# Tuning a helical minibinder against a cyanobacterial XRE-family regulator

The binder covered a mostly nonpolar surface on an XRE-family transcriptional regulator from Cyanophyceae. On one side, a target helix presented methionine, alanine and leucine side chains bordered by basic residues. On the other lay a loop with two valines and, just beyond it, an arginine. The 70-residue minibinder rested two helices on this surface, with helix 2 spanning both sides.

Target sequence, possibly one domain of the protein: MTKHPLYKLYQPKIGKLIRSIRLELGMTQEQFAAYLGVVYPTVNRWENGHTQPSLMALRLIEKLLIDLGERGQEFLQQLQNRL

Starting binder sequence: MSLEEELEILEEAMAKLDKKYMKGEEEIDKLGVSEEKKKKLKAALFDRNKKEFREINKEIDEVEKKIKAQ

Predicted structure:
Amino acid sequence: MTKHPLYKLYQPKIGKLIRSIRLELGMTQEQFAAYLGVVYPTVNRWENGHTQPSLMALRLIEKLLIDLGERGQEFLQQLQNRL
Amino acid sequence: MSLEEELEILEEAMAKLDKKYMKGEEEIDKLGVSEEKKKKLKAALFDRNKKEFREINKEIDEVEKKIKAQ
Repeated sequence: MTKHPLYKLYQPKIGKLIRSIRLELGMTQEQFAAYLGVVYPTVNRWENGHTQPSLMALRLIEKLLIDLGERGQEFLQQLQNRL
Repeated sequence: MSLEEELEILEEAMAKLDKKYMKGEEEIDKLGVSEEKKKKLKAALFDRNKKEFREINKEIDEVEKKIKAQ
């Protein structure tokens, strides 16, 4: 289903992509962290380019987008086309 | 052991979990079974590793709270 897996992206691109995903979902960093099962400082560090997200974190983000259905898939593709 | 050292150990545990997960997916890809079966095996692998991921993050959260309280 996904042609552009998140785990192949590195900083600074992956941090920018994660921020765009979170904002499209209308979530604060704290809400996004809660969805993923991580702490707020972890999301902040990802988005600002300070750390590389773990593989499991990226898989959870992909699953979140898949669970949104066609809208989530289209959004991810549009964002990756702009990077 | 300092709180900062505890964080380093937990981050190392996270990195080891990533390697284990990646290796597990590679081993599944090498199997001589259908792609449908591989998807089911990868889902089971994901579920097992997700539990450990969340436990490590819970421990990281507890340590970071203690550092913030200093």

All structures and binding outcomes described here were computed, and none was measured in an assay. In each round, a script made one or more substitutions in the best design so far, called the baseline.

## The aromatic residues around target M56

Round 1 made F53Y in helix 2, where the phenylalanine lay against target V38, M56, A57 and L60. The substitution was predicted to weaken binding, and the variant could not be placed reliably on the target. In this sequence, the added hydroxyl may have been hard to accommodate among nonpolar neighbors.

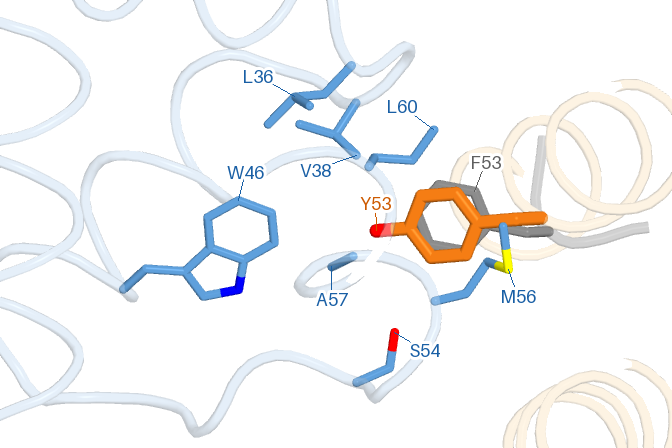
F53Y near target V38, M56, A57 and L60, with the old side chain in gray, the new one in orange and target residues in blue. In every panel, a dashed line is a polar contact in that particular model; a bond that most other predictions lack is treated as absent in the text.

Round 2 tested Y21E in helix 1, replacing a ring that touched target L55, M56 and R59. The variant scored below the baseline and had no well-defined binding mode. Glutamate could in principle pair with that arginine, but it probably made a poor cover for the leucine and methionine.

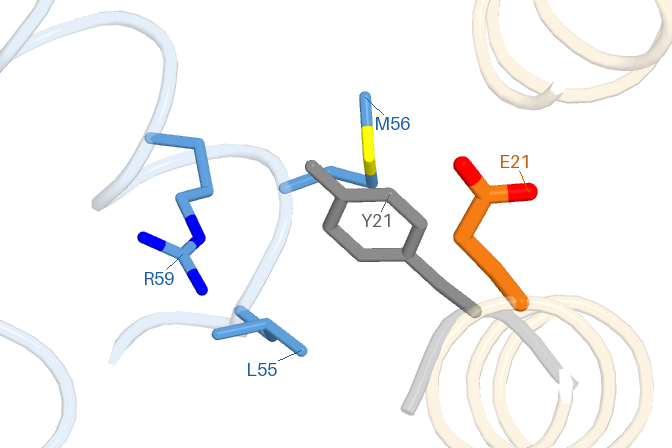
Y21E laid onto the earlier design's pose, beside target L55, M56 and R59.

Round 3 combined Y21F and F53M, changing both of these rings around target M56. The pair was computed to be unfavorable, and the starting design remained the baseline. No dependable pose emerged. Losing the hydroxyl at binder position 21 or the rigid ring at 53 might have mattered, but the effects could not be separated.

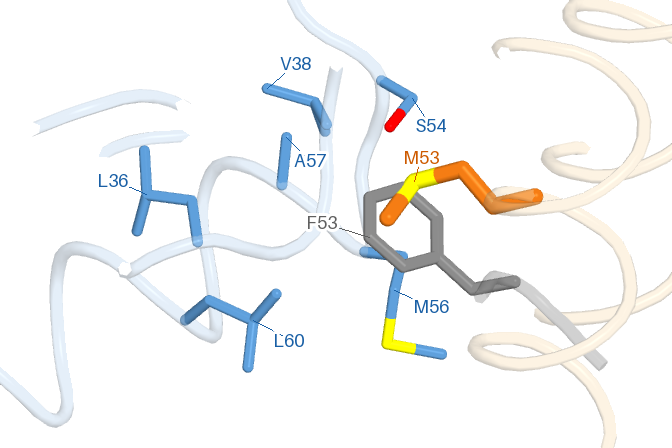
F53M among target V38, M56, A57 and L60.

## Charged and polar positions at the rim

In round 4, E64R reversed the charge of a helix 2 residue that formed a salt bridge with target R45. The variant was predicted to bind far better and became the baseline. Binder R64 packed against target R45, bringing two positive charges close together, while binder Y21 lost its contact with target L55. Arginines can stack through their flat guanidinium groups, but these contacts did not explain so large a gain.

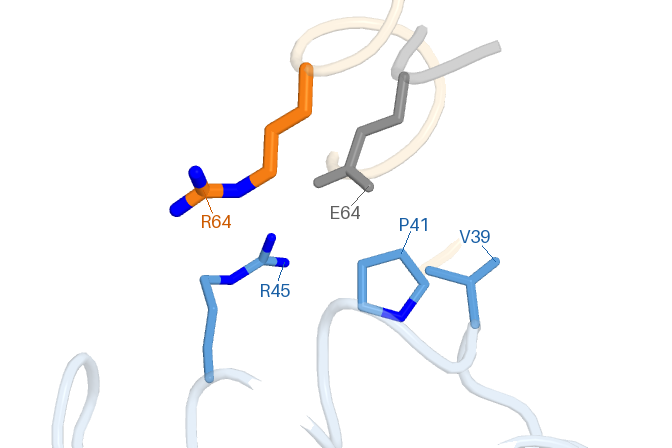
E64R with target V39, P41 and R45.

Round 5 introduced D18V in helix 1. The aspartate sat against target S54 and L55 and hydrogen-bonded to the backbone of L55 and M56. This variant scored far below the baseline, with no trustworthy placement. A carboxylate can cap the exposed backbone NH groups at the start of a helix, and valine's inability to do so was the likely cost.

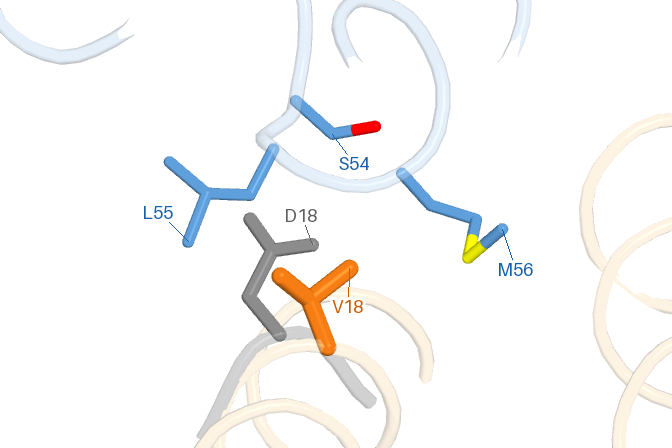
D18V superimposed on the earlier design's pose, next to target S54, L55 and M56.

Round 6 paired F53Y with N57D. Binder F53 contacted target V38, M56, A57 and L60, while N57, one turn along helix 2, touched only V38. Together the substitutions were predicted to strengthen binding, and both were carried forward.

Y53 kept the ring's contacts, and D57 added hydrogen bonds to target T42 and the backbone of target V39. Elsewhere, binder Y21 regained target L55, and binder R54 lost a hydrogen bond to the backbone of target Y35. Since F53Y alone had fared poorly, the aspartate's new bonds were a plausible source of the gain. However, N57D was not tested alone, and the baseline had changed since round 1.

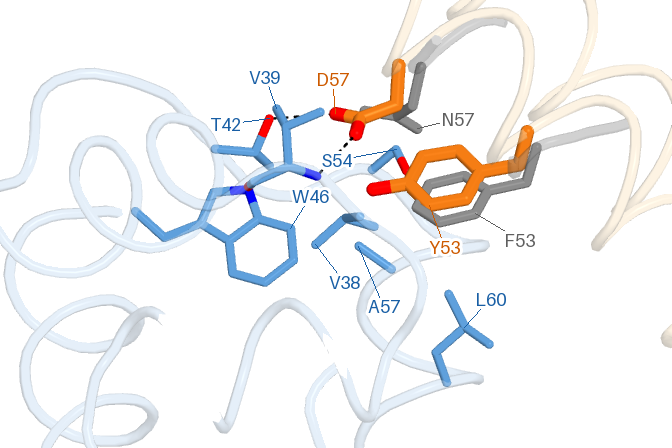
F53Y and N57D facing target V38, V39, T42, A57 and L60.

Round 7 made R54Y, where the binder's arginine hydrogen-bonded to the backbone of target L36 and rested on G37. The change was computed to be strongly unfavorable. Tyrosine touched target G37 and V38 but lost the hydrogen bond. Binder K58 gained contact with target V39, and binder D61 reached target P41 and formed a salt bridge with R45. Meanwhile, binder D18 lost its packing against target S54, and binder Y21 lost target L55 and M56. The bulky ring may have tilted the binder toward the loop at the expense of helix 1.

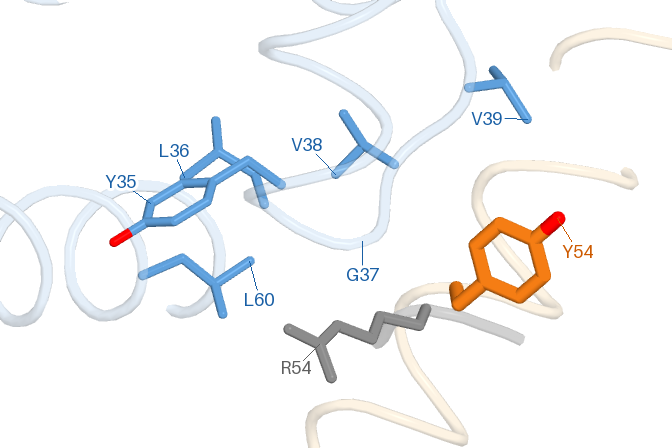
R54Y beside target Y35, L36, G37 and V38.

Round 8 applied D18H and D57V. The first aspartate bonded to the backbone of target L55 and M56, and the second to target T42 and the V39 backbone. The variant was predicted to bind far worse, and its position on the target was uncertain. Removing polar anchors from both helices probably accounted for this, although neither substitution could be singled out.

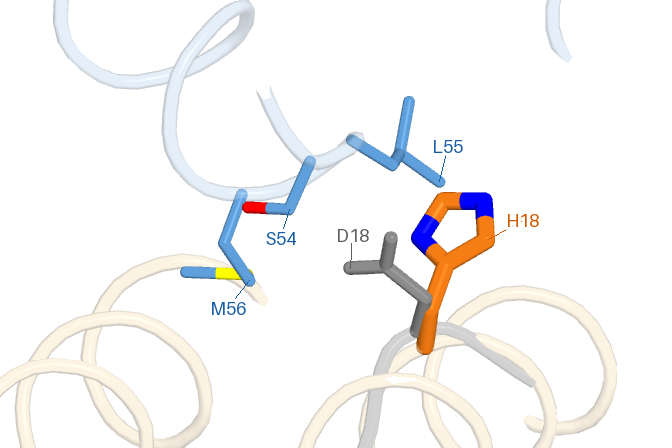
D18H overlaid on the earlier design's pose, with target S54, L55 and M56.

## Helix 2 near target M56 and L60

Round 9 tested K50I at a binder lysine that leaned on target L60. The variant scored above the baseline and replaced it. Isoleucine reached target M56 as well as L60. Binder M22 also picked up target H4, while binder Y53 lost target V38. A branched hydrocarbon probably suited this nonpolar patch better than a flexible, charged side chain.

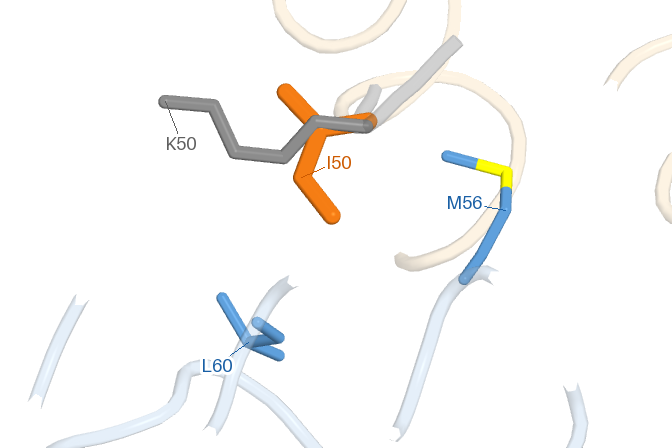
K50I with target M56 and L60.

Round 10 combined N49F and Y53F. Binder N49 touched target M56, and Y53 lay against target M56 and A57. The pair was predicted to weaken binding. F49 kept the methionine contact and F53 added target V38, but binder M22 lost target H4. These small shifts did not show which substitution was responsible.

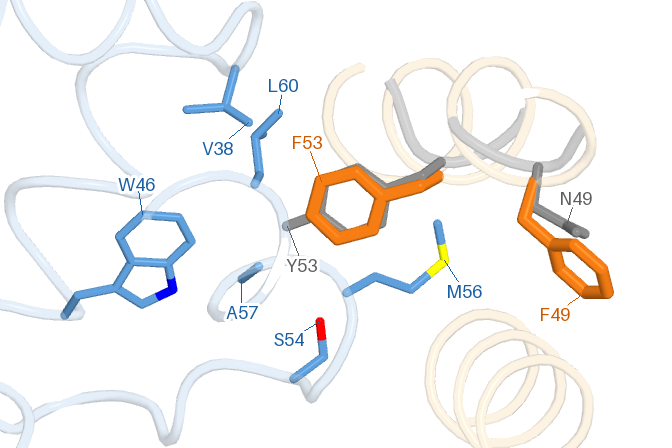
Y53F and N49F around target V38, M56, A57 and L60.

In round 11, D47N removed a charge from a helix 2 position with no persistent target contact. Predicted binding was essentially unchanged, and the baseline was kept. Asparagine found no partner either, consistent with a position outside the interface.

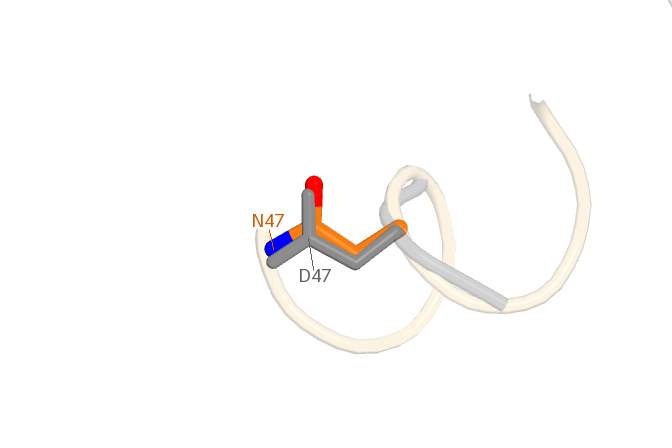
D47N, with no target residue near enough to be drawn.

Round 12 made N49F alone, at the asparagine touching target M56. It scored about level with the baseline and was not adopted. The ring contacted the same methionine and nothing more. This pointed to Y53F as the likely cost in round 10, at least alongside F49. Tyrosine thus seemed preferable at binder position 53 here, although phenylalanine had been preferable in the starting sequence. The preference apparently depended on the surrounding residues, perhaps including binder D57.

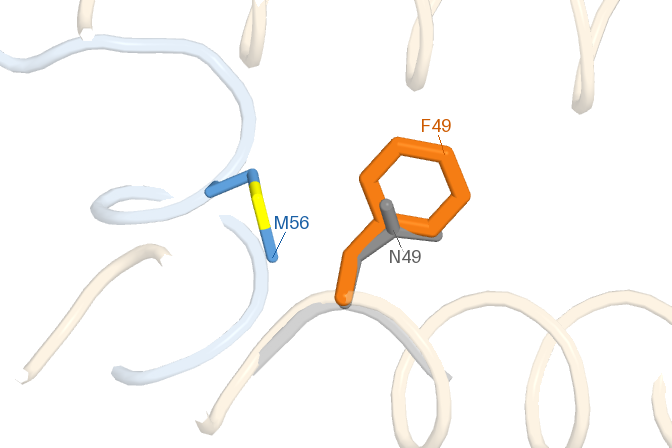
N49F next to target M56.

## The edge by target H4 and the G37–V39 loop

Round 13 introduced E26G in helix 1, where the glutamate only grazed target H4. The substitution was computed to be roughly neutral, so E26 stayed. Glycine made no lasting contact, suggesting that the side chain had contributed little.

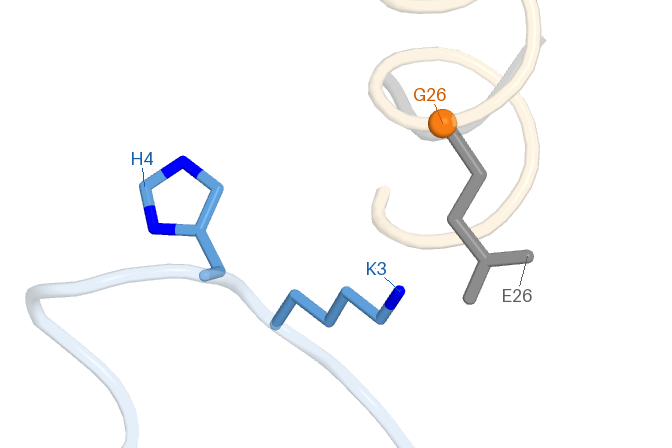
E26G near target K3 and H4.

Round 14 tested R54H, replacing the arginine that bonded to the backbone of target L36 and lay against G37. The variant was predicted to bind about as well as the baseline, which was retained. Histidine stayed against target G37 and hydrogen-bonded to its backbone, and binder Y53 recovered target V38. Set beside R54Y, this suggested that a bond to the target backbone mattered more than arginine itself.

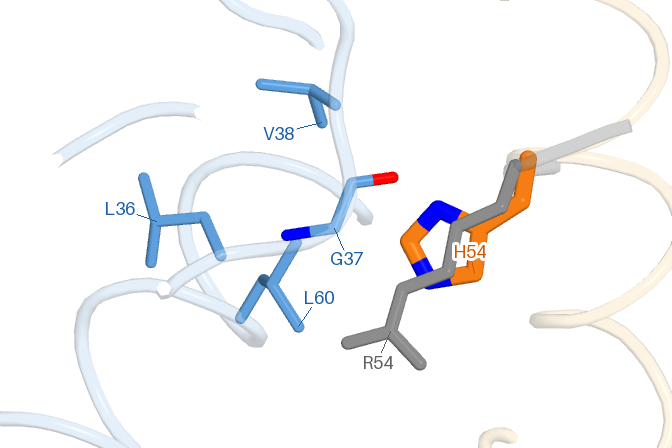
R54H with target L36, G37 and V38.

Round 15 paired D57S with K58R. Binder D57 touched target V38 and bonded to T42 and the V39 backbone, whereas binder K58 merely brushed V39. The result scored far below the baseline. Serine lost both hydrogen bonds and only skimmed the two valines, R58 had no stable partner, and binder M22 lost target H4. Serine's shorter reach and lack of charge were likely causes, although a cost from K58R could not be excluded.

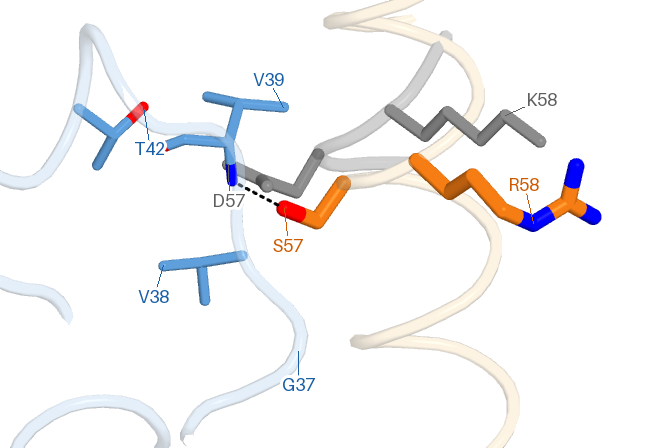
D57S and K58R opposite target G37, V38, V39 and T42.

Round 16 made E26S at the glutamate in marginal contact with target H4. It had little effect on predicted binding and was not carried forward. Serine did not engage the target, and binder M22 lost its contact with H4, which suggested that this edge was dispensable.

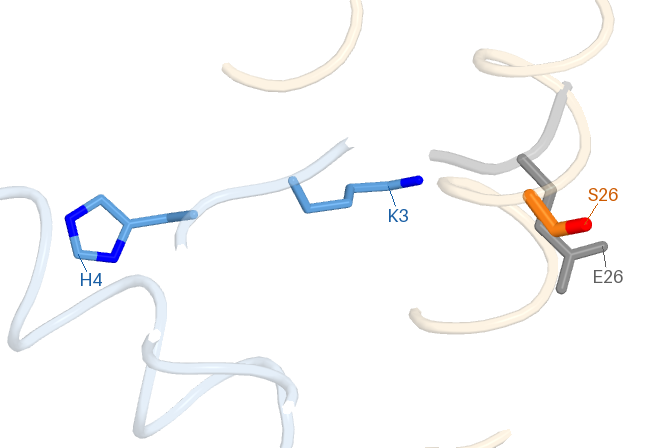
E26S beside target K3 and H4.

Round 17 combined E26N, at that same edge, with D57N, at the aspartate facing target V38, V39 and T42. The pair was predicted to weaken binding greatly. N26 made no sustained contact, while N57 kept the aspartate's packing and both hydrogen bonds. Binder Y53 gained target V38, and binder M22 lost target H4.

The contacts did not account for the drop. Because binder position 26 had tolerated glycine and serine, D57N was the likelier cause, though it was not isolated. A charged carboxylate may have accepted stronger hydrogen bonds here than a neutral amide.

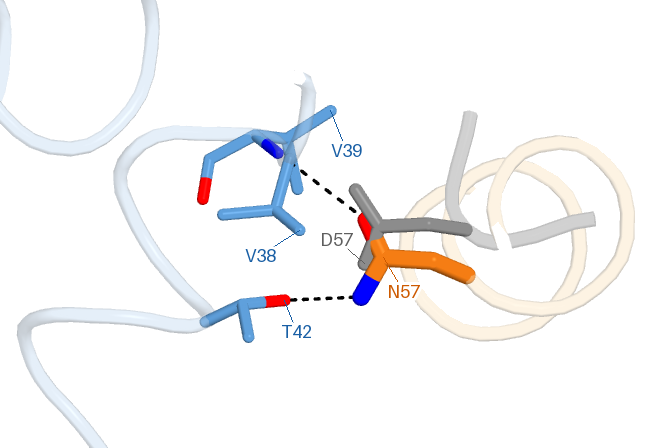
D57N with target V38, V39 and T42.

## The ring over target M56 and A57

Round 18 made Y53S, replacing the binder ring that covered target M56 and A57. The substitution was computed to be highly unfavorable and gave no reliable complex, so Y53 remained. Serine retained a hydroxyl but probably left the nonpolar center uncovered.

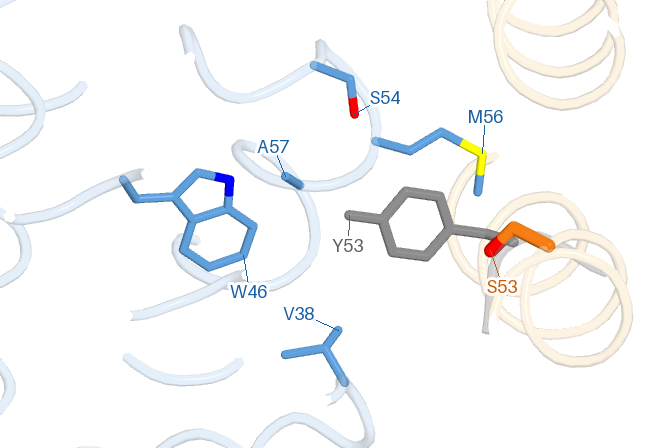
Y53S placed on the earlier design's pose, near target V38, W46, S54, M56 and A57.

## The interface as a whole

The best design was the baseline set in round 9, carrying K50I, F53Y, N57D and E64R. It was predicted to bind far better than the starting design, and its interface was modelled with confidence.

Final binder sequence: MSLEEELEILEEAMAKLDKKYMKGEEEIDKLGVSEEKKKKLKAALFDRNIKEYREIDKEIDEVRKKIKAQ

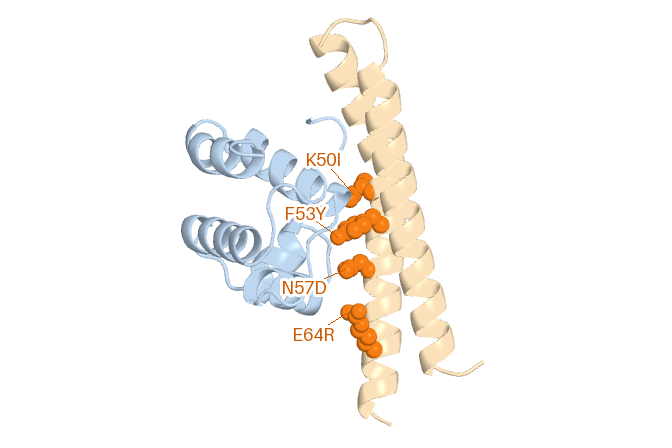
The final complex, with the target in pale blue, the binder in pale orange and the side chains that differ from the start as orange spheres.

The predictions favored a binder that surrounded target M56 and its neighboring leucines with aromatic and aliphatic side chains: Y21, F46, I50 and a ring at 53. Tyrosine appeared to suit position 53 in the later sequence, which also held D57. Binder E25 formed a salt bridge with target R59, although, like F46, it was never varied.

Around that center, they favored side chains able to hydrogen-bond to the target backbone. These were aspartate at binder position 18 for target L55 and M56, aspartate at 57 for target V39 and the nearby T42, and arginine or histidine at 54 for target L36 or G37. At binder position 64, arginine was strongly preferred to glutamate despite facing target R45.

The changes to avoid, by these predictions, were removing the ring at binder position 21 or 53, replacing either anchoring aspartate, and putting tyrosine at 54. The single substitutions tried at binder positions 26, 47 and 49 made little difference to computed binding.